Single replacements in a nanobody designed against TsaE

The target was the tRNA threonylcarbamoyladenosine biosynthesis protein TsaE from Magnetococcaceae.

Target sequence: MAAEGMLLTSESEEETARIAAALAQCVFEQTPEGLVIALHGDLGAGKTAFARGFVYAMGTPESTAVTSPTFTLLNPYEQGRMPLFHYDLYRLADAEELTLAGADEPLDGRSGAALVEWPQRAAELLPVDRLEITLAHQSPEQPNLRAVRFAALGPRSAAVLNALQTQWNSNRP

Starting nanobody (VHH), numbered sequentially along its chain: QVQLQESGGGLVQPGGSLRLSCAASGTTVRDNEMGWYRQAPGKERELVASIFPSGITVYAESVEGRFTISRDNVKNTLYLQMNSLKPEDTAMYYCRDFYRESWGQGTQVTVSS

Predicted complex (target, then binder):
């Protein structure tokens, strides 16, 4: 049975980063050529903690600051186990802007891992086979609790999600 | 601007079924991830199920196999079909638009013998 969707709960920024790290390992093992990961969520939903956990788990030194590239659109990280591209498309006016800037190639999902914040701003450039992740606060009464929801839109993303499901369940306390 | 209105709750015996509805305006159930949460008295509000724009669904372990989330994109309405209901499913059920972070007012489900 292919896992198309999955739900995890995170109780802290540290746990959000650990989920991201586990996902990074699964991407490296299952799709070493790359995968597009579309990261949804509003301000304060934990996207920065997720991105940091993912980037460091791919082998970028922790001395490297990981921040969302809201104004630069893209931060490449090439020191780790595979090429990694962190996008923040919040300020993107249209998808042509990425092409004109020469920043669209990693969005094919075959040139490394692409972690894309605000992916709806360039939805037409994203491959059908991608992993969709949504971070949201679980309730107003518990500001640190997050529901992390995953949807795999094709066979490569599904292989990664299945691996994550297996790995995460095996590591439950 | 976003309005979510739940309905369909009520009193039901264990093993019974209910179908909840959430009529949406100011948002589009097709284009945004939508979900159902529940909150029992004295407990945390918890995610029960969500549906992505792609149609992919996710469920809490406690309801998987018994509950089904769905939507009608023409009526702009989200649904939760609840089968094999148990007393522990007793809660206020809320509809949520995850992108706009909007909540409905809730509909009460009570499962008692």
């Amino acid at each position: 049975m292919a896992a198309e969707g999955m739900l995890l709960t995170s109780e802290s920024e540290e746990e959000t980063a650990r989920i991201a790290a586990a996902l990074a390992q699964c991407v490296f093992e299952q799709t070493p050529e790359g995968l597009v990961i579309a990261l949804h969520g509003d301000l304060g939903a934990g996207k920065t903690a997720f991105a940091r956990g993912f980037v460091y788990a791919m082998g970028t030194p922790e001395s490297t600051a990981v921040t969302s590239p809201t104004f630069t659109l893209l931060n490449p990280y090439e020191q780790g186990r595979m090429p990694l591209f962190h996008y923040d498309l919040y300020r993107l006016a249209d998808a042509e802007e990425l092409t004109l800037a020469g920043a669209d190639e990693p969005l094919d999902g075959r040139s490394g891992a692409a972690l894309v914040e605000w992916p709806q701003r360039a939805a037409e450039l994203l491959p059908v086979d991608r992993l969709e992740i949504t971070l949201a606060h679980q309730s107003p009464e518990q500001p640190n609790l997050r529901a992390v929801r995953f949807a795999a839109l094709g066979p490569r993303s599904a292989a990664v999600l299945n691996a994550l499901q297996t790995q995460w369940n095996s590591n439950r306390p | 601007q976003v309005q979510l209105q739940e309905s369909g709750g009520g009193l039901v015996q264990p093993g019974g079924s209910l179908r909840l509805s959430c009529a949406a305006s100011g948002t589009t159930v097709r284009d945004n991830e939508m979900g159902w949460y529940r909150q029992a008295p004295g407990k945390e509000r918890e995610l029960v199920a969500s549906i992505f724009p792609s149609g992919i669904t996710v469920y809490a372990e406690s309801v998987e196999g018994r509950f089904t989330i769905s939507r009608d994109n023409v009526k702009n309405t989200l649904y939760l079909q609840m089968n094999s209901l148990k007393p522990e499913d007793t809660a206020m059920y809320y509809c949520r638009d995850f992108y706009r972070e909007s909540w409905g007012q809730g509909t009460q489900v009570t499962v008692s013998s």

All structures and changes in binding described here came from computation, and none was measured.

1. The first design carried R96K in CDR3, where the binder's Arg96 had hydrogen-bonded to the backbone of target His137. In the presence of R96K, predicted binding appeared diminished, and the starting nanobody remained the working design. Lysine kept the hydrogen bond, and packing was added at target Gln138 and Ser139, while a salt bridge from binder Glu61 to target Arg172 disappeared. These mixed changes did not clearly explain the decline.

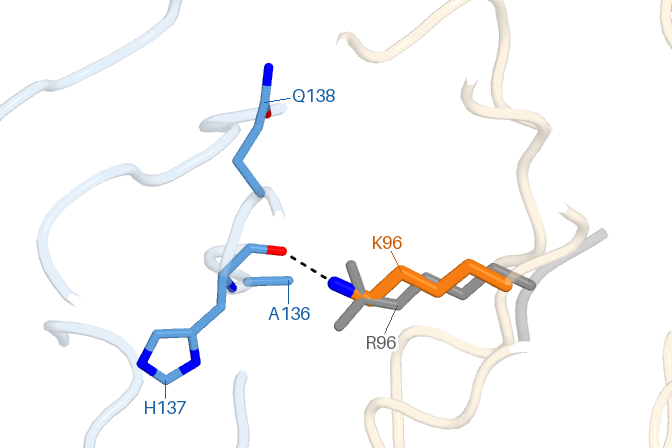
R96K beside target Ala136, His137 and Gln138, with the old side chain in gray, the new one in orange and target residues in blue. The close-ups each come from a single predicted structure, whose polar contacts are dashed; a bond that most other predictions lack is treated as absent in the text.

2. The replacement I56K altered a CDR2 isoleucine that had rested against target Glu4 and Ala151. Its predicted effect on binding, judged against the working design, was a large reduction. The variant could not be placed reliably on the target. Although lysine might in principle have paired with Glu4, the fit of the compact, branched isoleucine probably mattered more than any attraction between charges.

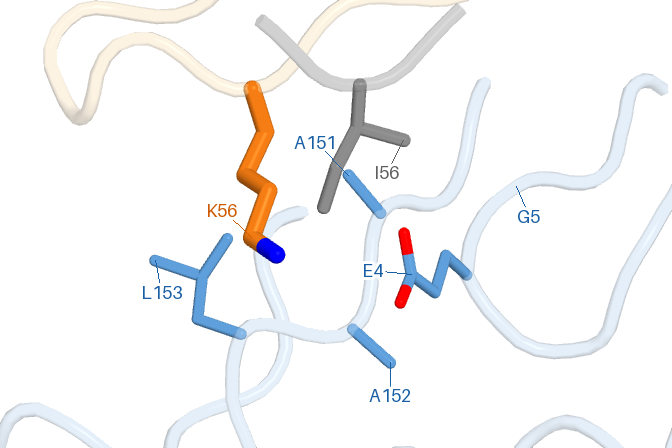
I56K with target Glu4, Gly5 and Ala151.

3. V58A shortened a CDR2 valine that had lain against target Gly5, Met6 and Arg149. Our model estimated that it left binding essentially unchanged, and it was not kept. Alanine still reached Gly5 and Met6 but not Arg149. Elsewhere, the binder gained a salt bridge to target Glu141 and lost contacts with target Glu132 and Arg172. The valine's additional carbons apparently contributed little.

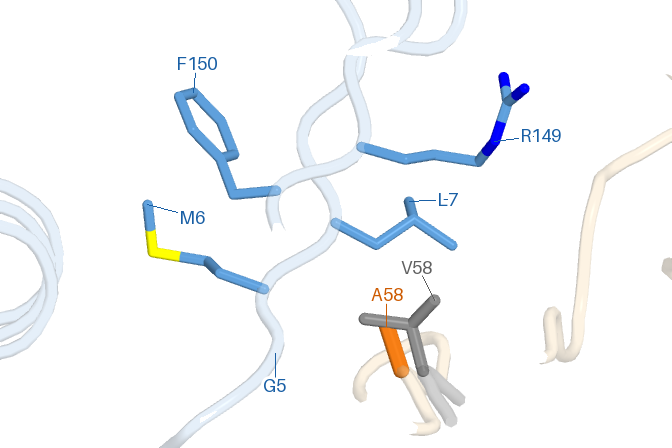
V58A with target Gly5, Met6 and Arg149.

4. F98W enlarged the CDR3 ring that had packed against target Ala136 and Arg149. With tryptophan present, modelled binding appeared weaker, and Phe98 was retained. No dependable arrangement of the complex emerged. Since the replacement preserved aromatic character, one plausible reading was that the larger indole did not fit the space beside Arg149.

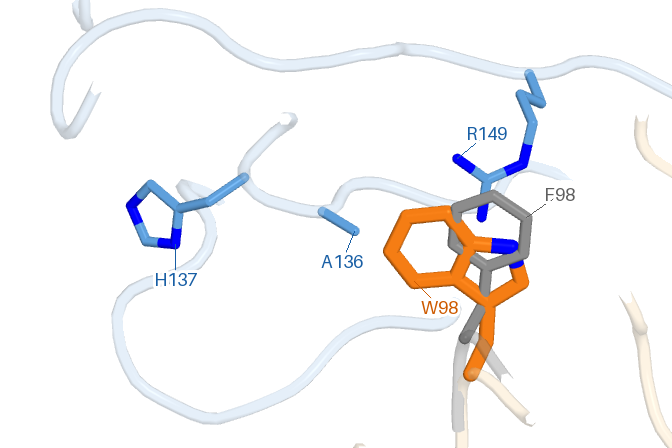
F98W near target Ala136, His137 and Arg149.

5. Y99P replaced a CDR3 tyrosine that had only grazed target Asp42. The computed effect on binding, relative to the working design, was neutral, and the tyrosine stayed. Proline made similarly marginal contact, while binder Phe52 lost its packing with target Glu132. That so different a residue was tolerated suggested that the tyrosine had been doing little at the interface.

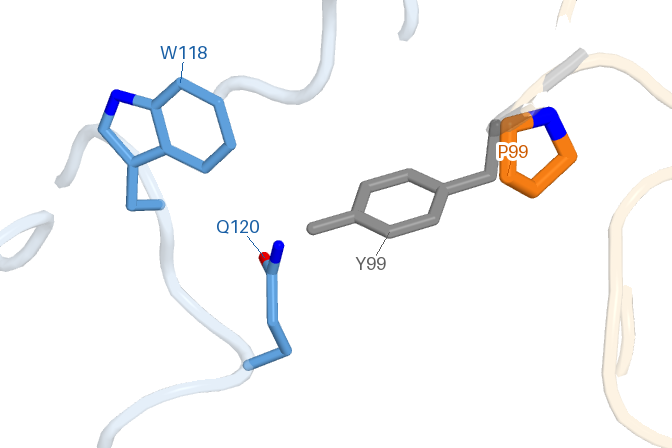
Y99P shown with target Trp118 and Gln120.

6. I56L exchanged the binder's isoleucine, in contact with target Glu4 and Ala151, for its isomer. Our model estimated that this greatly diminished binding, and it gave no trustworthy structure from which to read contacts. Leucine matches isoleucine in size and hydrophobicity but branches one carbon farther from the backbone. The position therefore seemed to depend on shape, or on isoleucine's preference for an extended backbone.

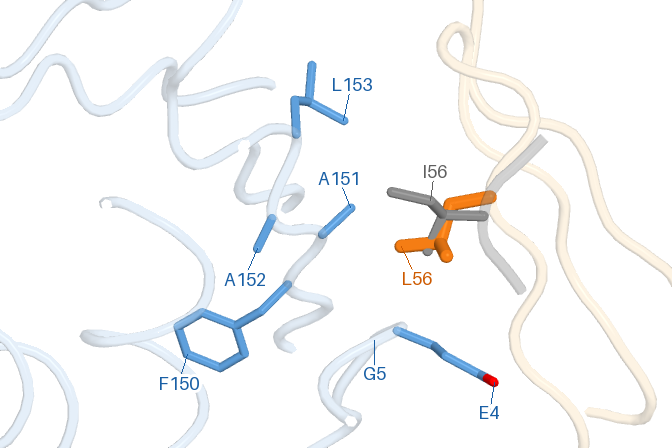
I56L beside target Glu4, Ala151 and Leu153.

7. E101H removed a CDR3 glutamate that had pressed against target Asp42, with the two negative charges close together. In the presence of histidine, predicted binding appeared sharply diminished, and Glu101 was retained. The position of the nanobody became uncertain. Removing the repulsion was evidently insufficient, perhaps because the rigid imidazole ring suited the site poorly.

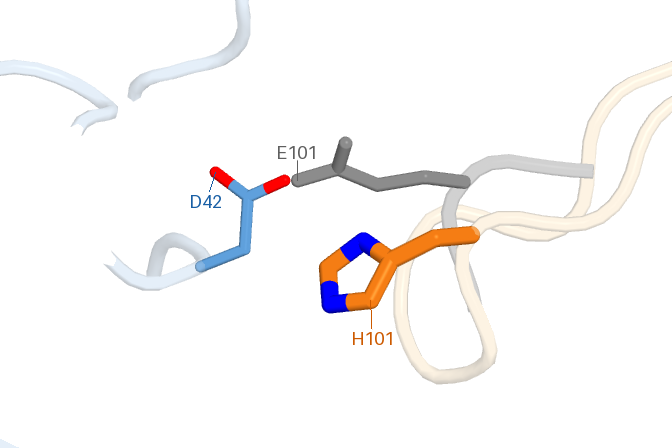
E101H next to target Asp42.

8. Y99W put tryptophan in place of the binder's tyrosine that had scarcely reached target Asp42. The predicted effect on binding was a large improvement, and this became the working design. Trp99 packed against target His40 and Gln120 and hydrogen-bonded to target Thr134. The indole, with its broad face and NH donor, probably turned a nearly idle position into an anchor. This appeared to outweigh the loss of binder Val58's contact with target Arg149 and of binder Glu61's salt bridge to target Arg172.

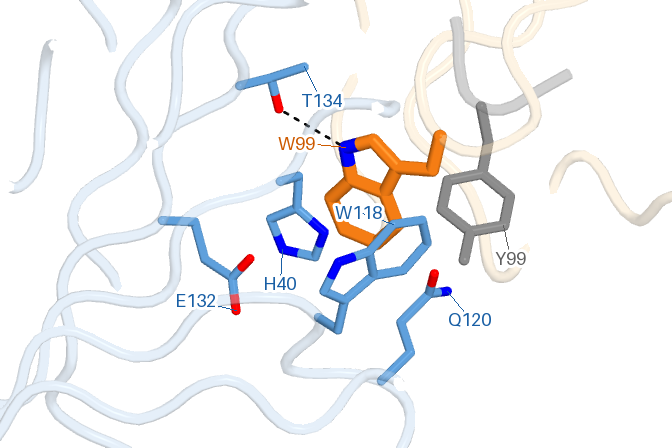
Y99W among target His40, Trp118, Gln120 and Thr134.

9. F98R introduced a positive charge where the binder's phenylalanine had met target Ala136 and Arg149. Our model estimated that it weakened binding severely, so it was discarded. No reliable bound structure was obtained. Repulsion from Arg149 was a likely cause, although the long side chain may also have been hard to accommodate, as suspected for tryptophan.

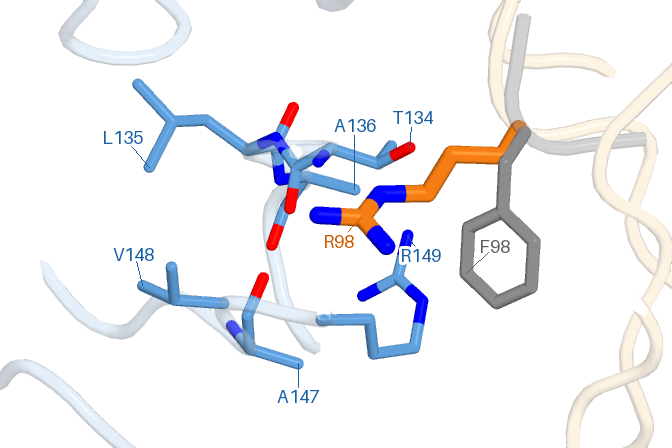
F98R, overlaid on the earlier design's pose, with target Thr134, Ala136 and Arg149.

10. Y59R changed a CDR2 tyrosine that had made only glancing contact with target Leu7. With arginine in place, computed binding appeared unaffected, and the replacement was not carried forward. Arg59 formed a salt bridge with target Glu4, binder Ile56 met target Ala3, and binder Thr57 made backbone hydrogen bonds to target Ala3 and Gly5. These additions lay near the target's N-terminus, where flexibility and exposure to water may have limited their value.

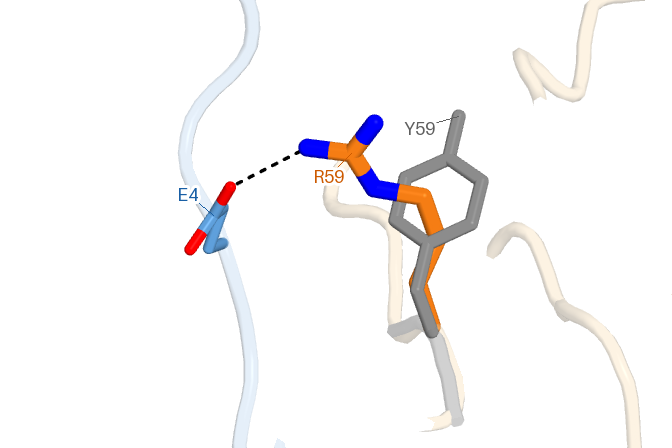
Y59R alongside target Glu4.

11. E101N substituted a neutral amide for the binder's glutamate, which in the working design hydrogen-bonded to the backbone of target Asp42 while lying close to its negative charge. The modelled effect on binding was an improvement, and the working design became Y99W+E101N. Asn101 both packed against Asp42 and hydrogen-bonded to it, although binder Trp103 lost contact with target Pro140. Given the result with histidine, the benefit probably came from relieving the repulsion with a small side chain of suitable hydrogen-bonding geometry.

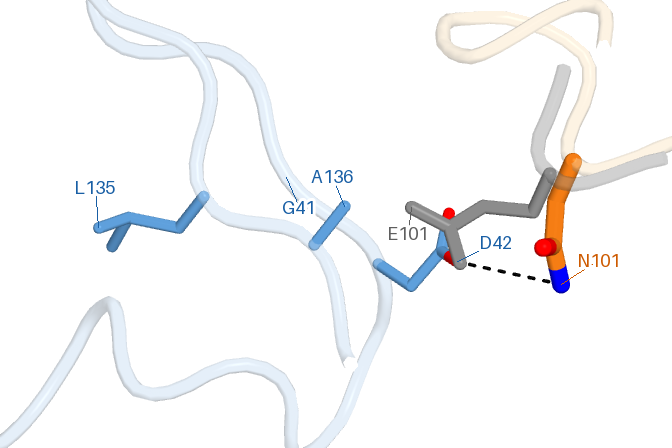
E101N with target Gly41, Asp42 and Ala136.

12. V58F placed an aromatic ring where the binder's valine now touched target Gly5, Met6 and Leu7. Our model estimated that it diminished binding greatly, and valine was kept. Phe58 preserved those contacts and reached target Arg149, but the nanobody shifted. Binder Glu33, Tyr37 and Leu47 lost their packing against target Arg149, Gln138 and Leu7, respectively. A site that had tolerated alanine thus seemed unable to take more bulk without disturbing the wider interface.

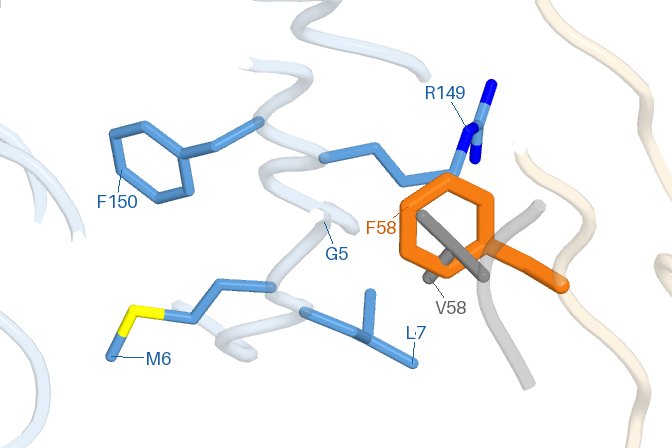
V58F against target Gly5, Met6, Leu7 and Arg149.

13. F98E introduced a carboxylate in place of the binder's ring lying on target Ala136 and Arg149. In its presence, predicted binding appeared enhanced, and the working design became Y99W+E101N+F98E. Glu98 gave up Ala136 but packed against Arg149 and formed a salt bridge with it. That arginine also gained a hydrogen bond from binder Tyr37 and contact with binder Val58, while losing its packing with binder Glu33. Charge complementarity was the likely reason, consistent with the opposite result for F98R.

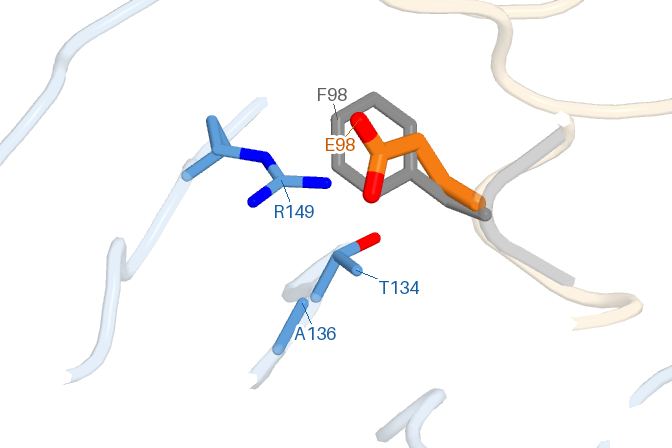
F98E beside target Thr134, Ala136 and Arg149.

14. F52D replaced a CDR2 phenylalanine that had spread across target Glu132, Arg149, Phe150 and Ala151. Judged against the working design, its predicted effect on binding was a large reduction. The model did not settle on a credible complex. Aspartate presumably could not cover this stretch of the target's strands as the ring had, and its charge may also have been repelled by Glu132.

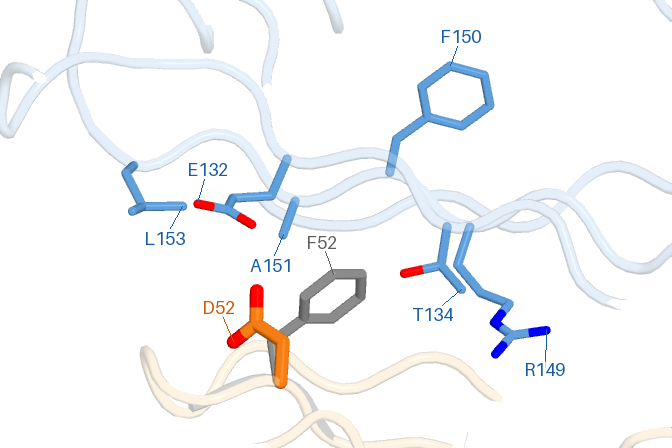
F52D, superimposed on the earlier design's pose, with target Glu132, Arg149, Phe150 and Ala151.

15. F52V put a small hydrophobic residue in place of the same ring, which had covered target Glu132 and Arg149 through Ala151. Our model estimated that binding fell steeply, and Phe52 remained in the binder. Valine reached only Ala151. Together with the aspartate result, this suggested that the position needed the breadth of the ring, and that hydrophobicity alone was not enough.

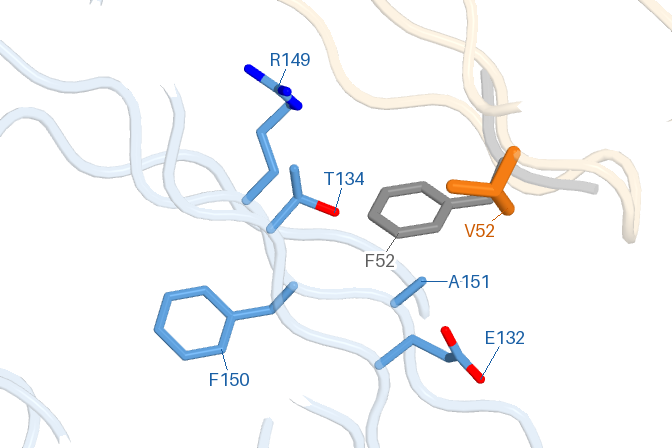
F52V with target Glu132, Arg149, Phe150 and Ala151.

16. I56R placed a long, positively charged side chain where the binder's isoleucine had contacted target Glu4 and Ala151. With this replacement, modelled binding appeared much diminished, and it was set aside. No bound arrangement could be assigned with confidence. As lysine and leucine had fared similarly, loss of isoleucine's particular shape was a more economical explanation than charge.

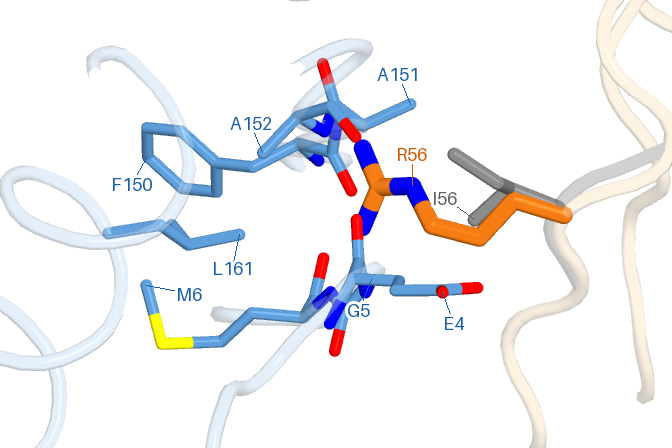
I56R, laid over the earlier design's pose, with target Glu4, Met6 and Ala151.

17. W99D removed the binder's indole, which had packed against target His40 and Gln120 and hydrogen-bonded to target Thr134. The computed effect on binding was a reduction, so tryptophan was retained. Asp99 made no persistent contact with the target, and binder Ser54 and Asn101 lost their packing against target Leu153 and Asp42, respectively. Aspartate was probably too short to reach the surface that tryptophan had occupied.

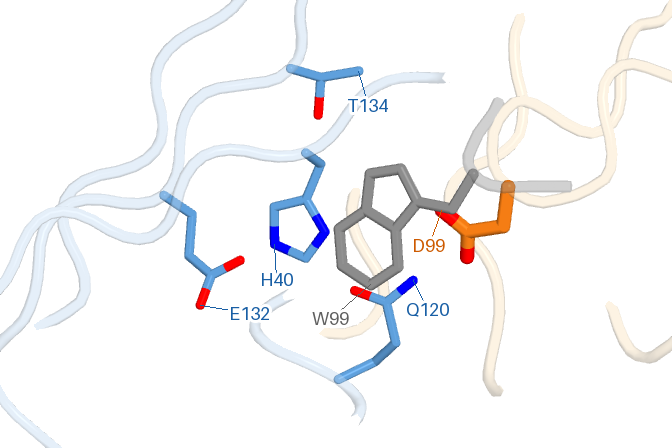
W99D near target His40, Gln120 and Thr134.

The best design overall was Y99W+E101N+F98E, with all three replacements in CDR3. It was predicted to bind far better than the starting nanobody, and its interface was modelled with confidence.

Final sequence: QVQLQESGGGLVQPGGSLRLSCAASGTTVRDNEMGWYRQAPGKERELVASIFPSGITVYAESVEGRFTISRDNVKNTLYLQMNSLKPEDTAMYYCRDEWRNSWGQGTQVTVSS

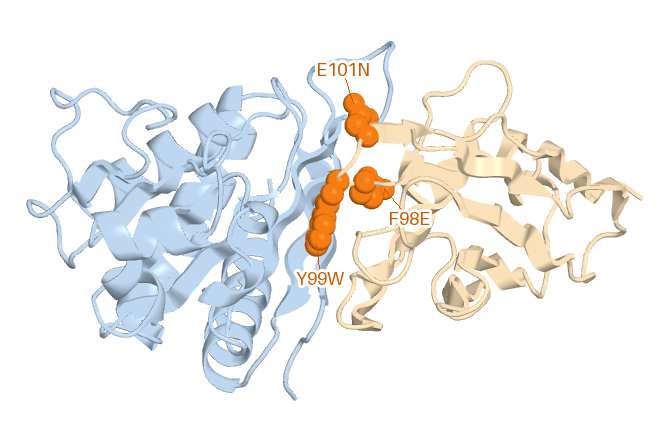
The whole final complex, with the target in pale blue, the binder in pale orange and the side chains changed by Y99W+E101N+F98E as orange spheres.

Taken together, the predictions favored a binder whose CDR3 offered tryptophan at 99 for target His40, Gln120 and Thr134, glutamate at 98 for target Arg149, and a small neutral amide at 101 for target Asp42. In CDR2 they favored a broad aromatic ring at 52, isoleucine specifically at 56, and a small side chain, valine or alanine, at 58. Arginine was preferred to lysine at binder position 96. Target Arg149 was a focus of the modelled interface, engaged also by the binder's Glu33, Tyr37 and Leu47, although those positions were never varied.

The predictions disfavored shrinking binder position 52, enlarging 58, or exchanging Ile56, even for leucine. They also weighed against arginine or tryptophan at 98, aspartate at 99 and histidine at 101. Additional contacts at the target's N-terminus brought no expected gain in binding, whereas matching the shape and charge of the surface facing CDR3 did.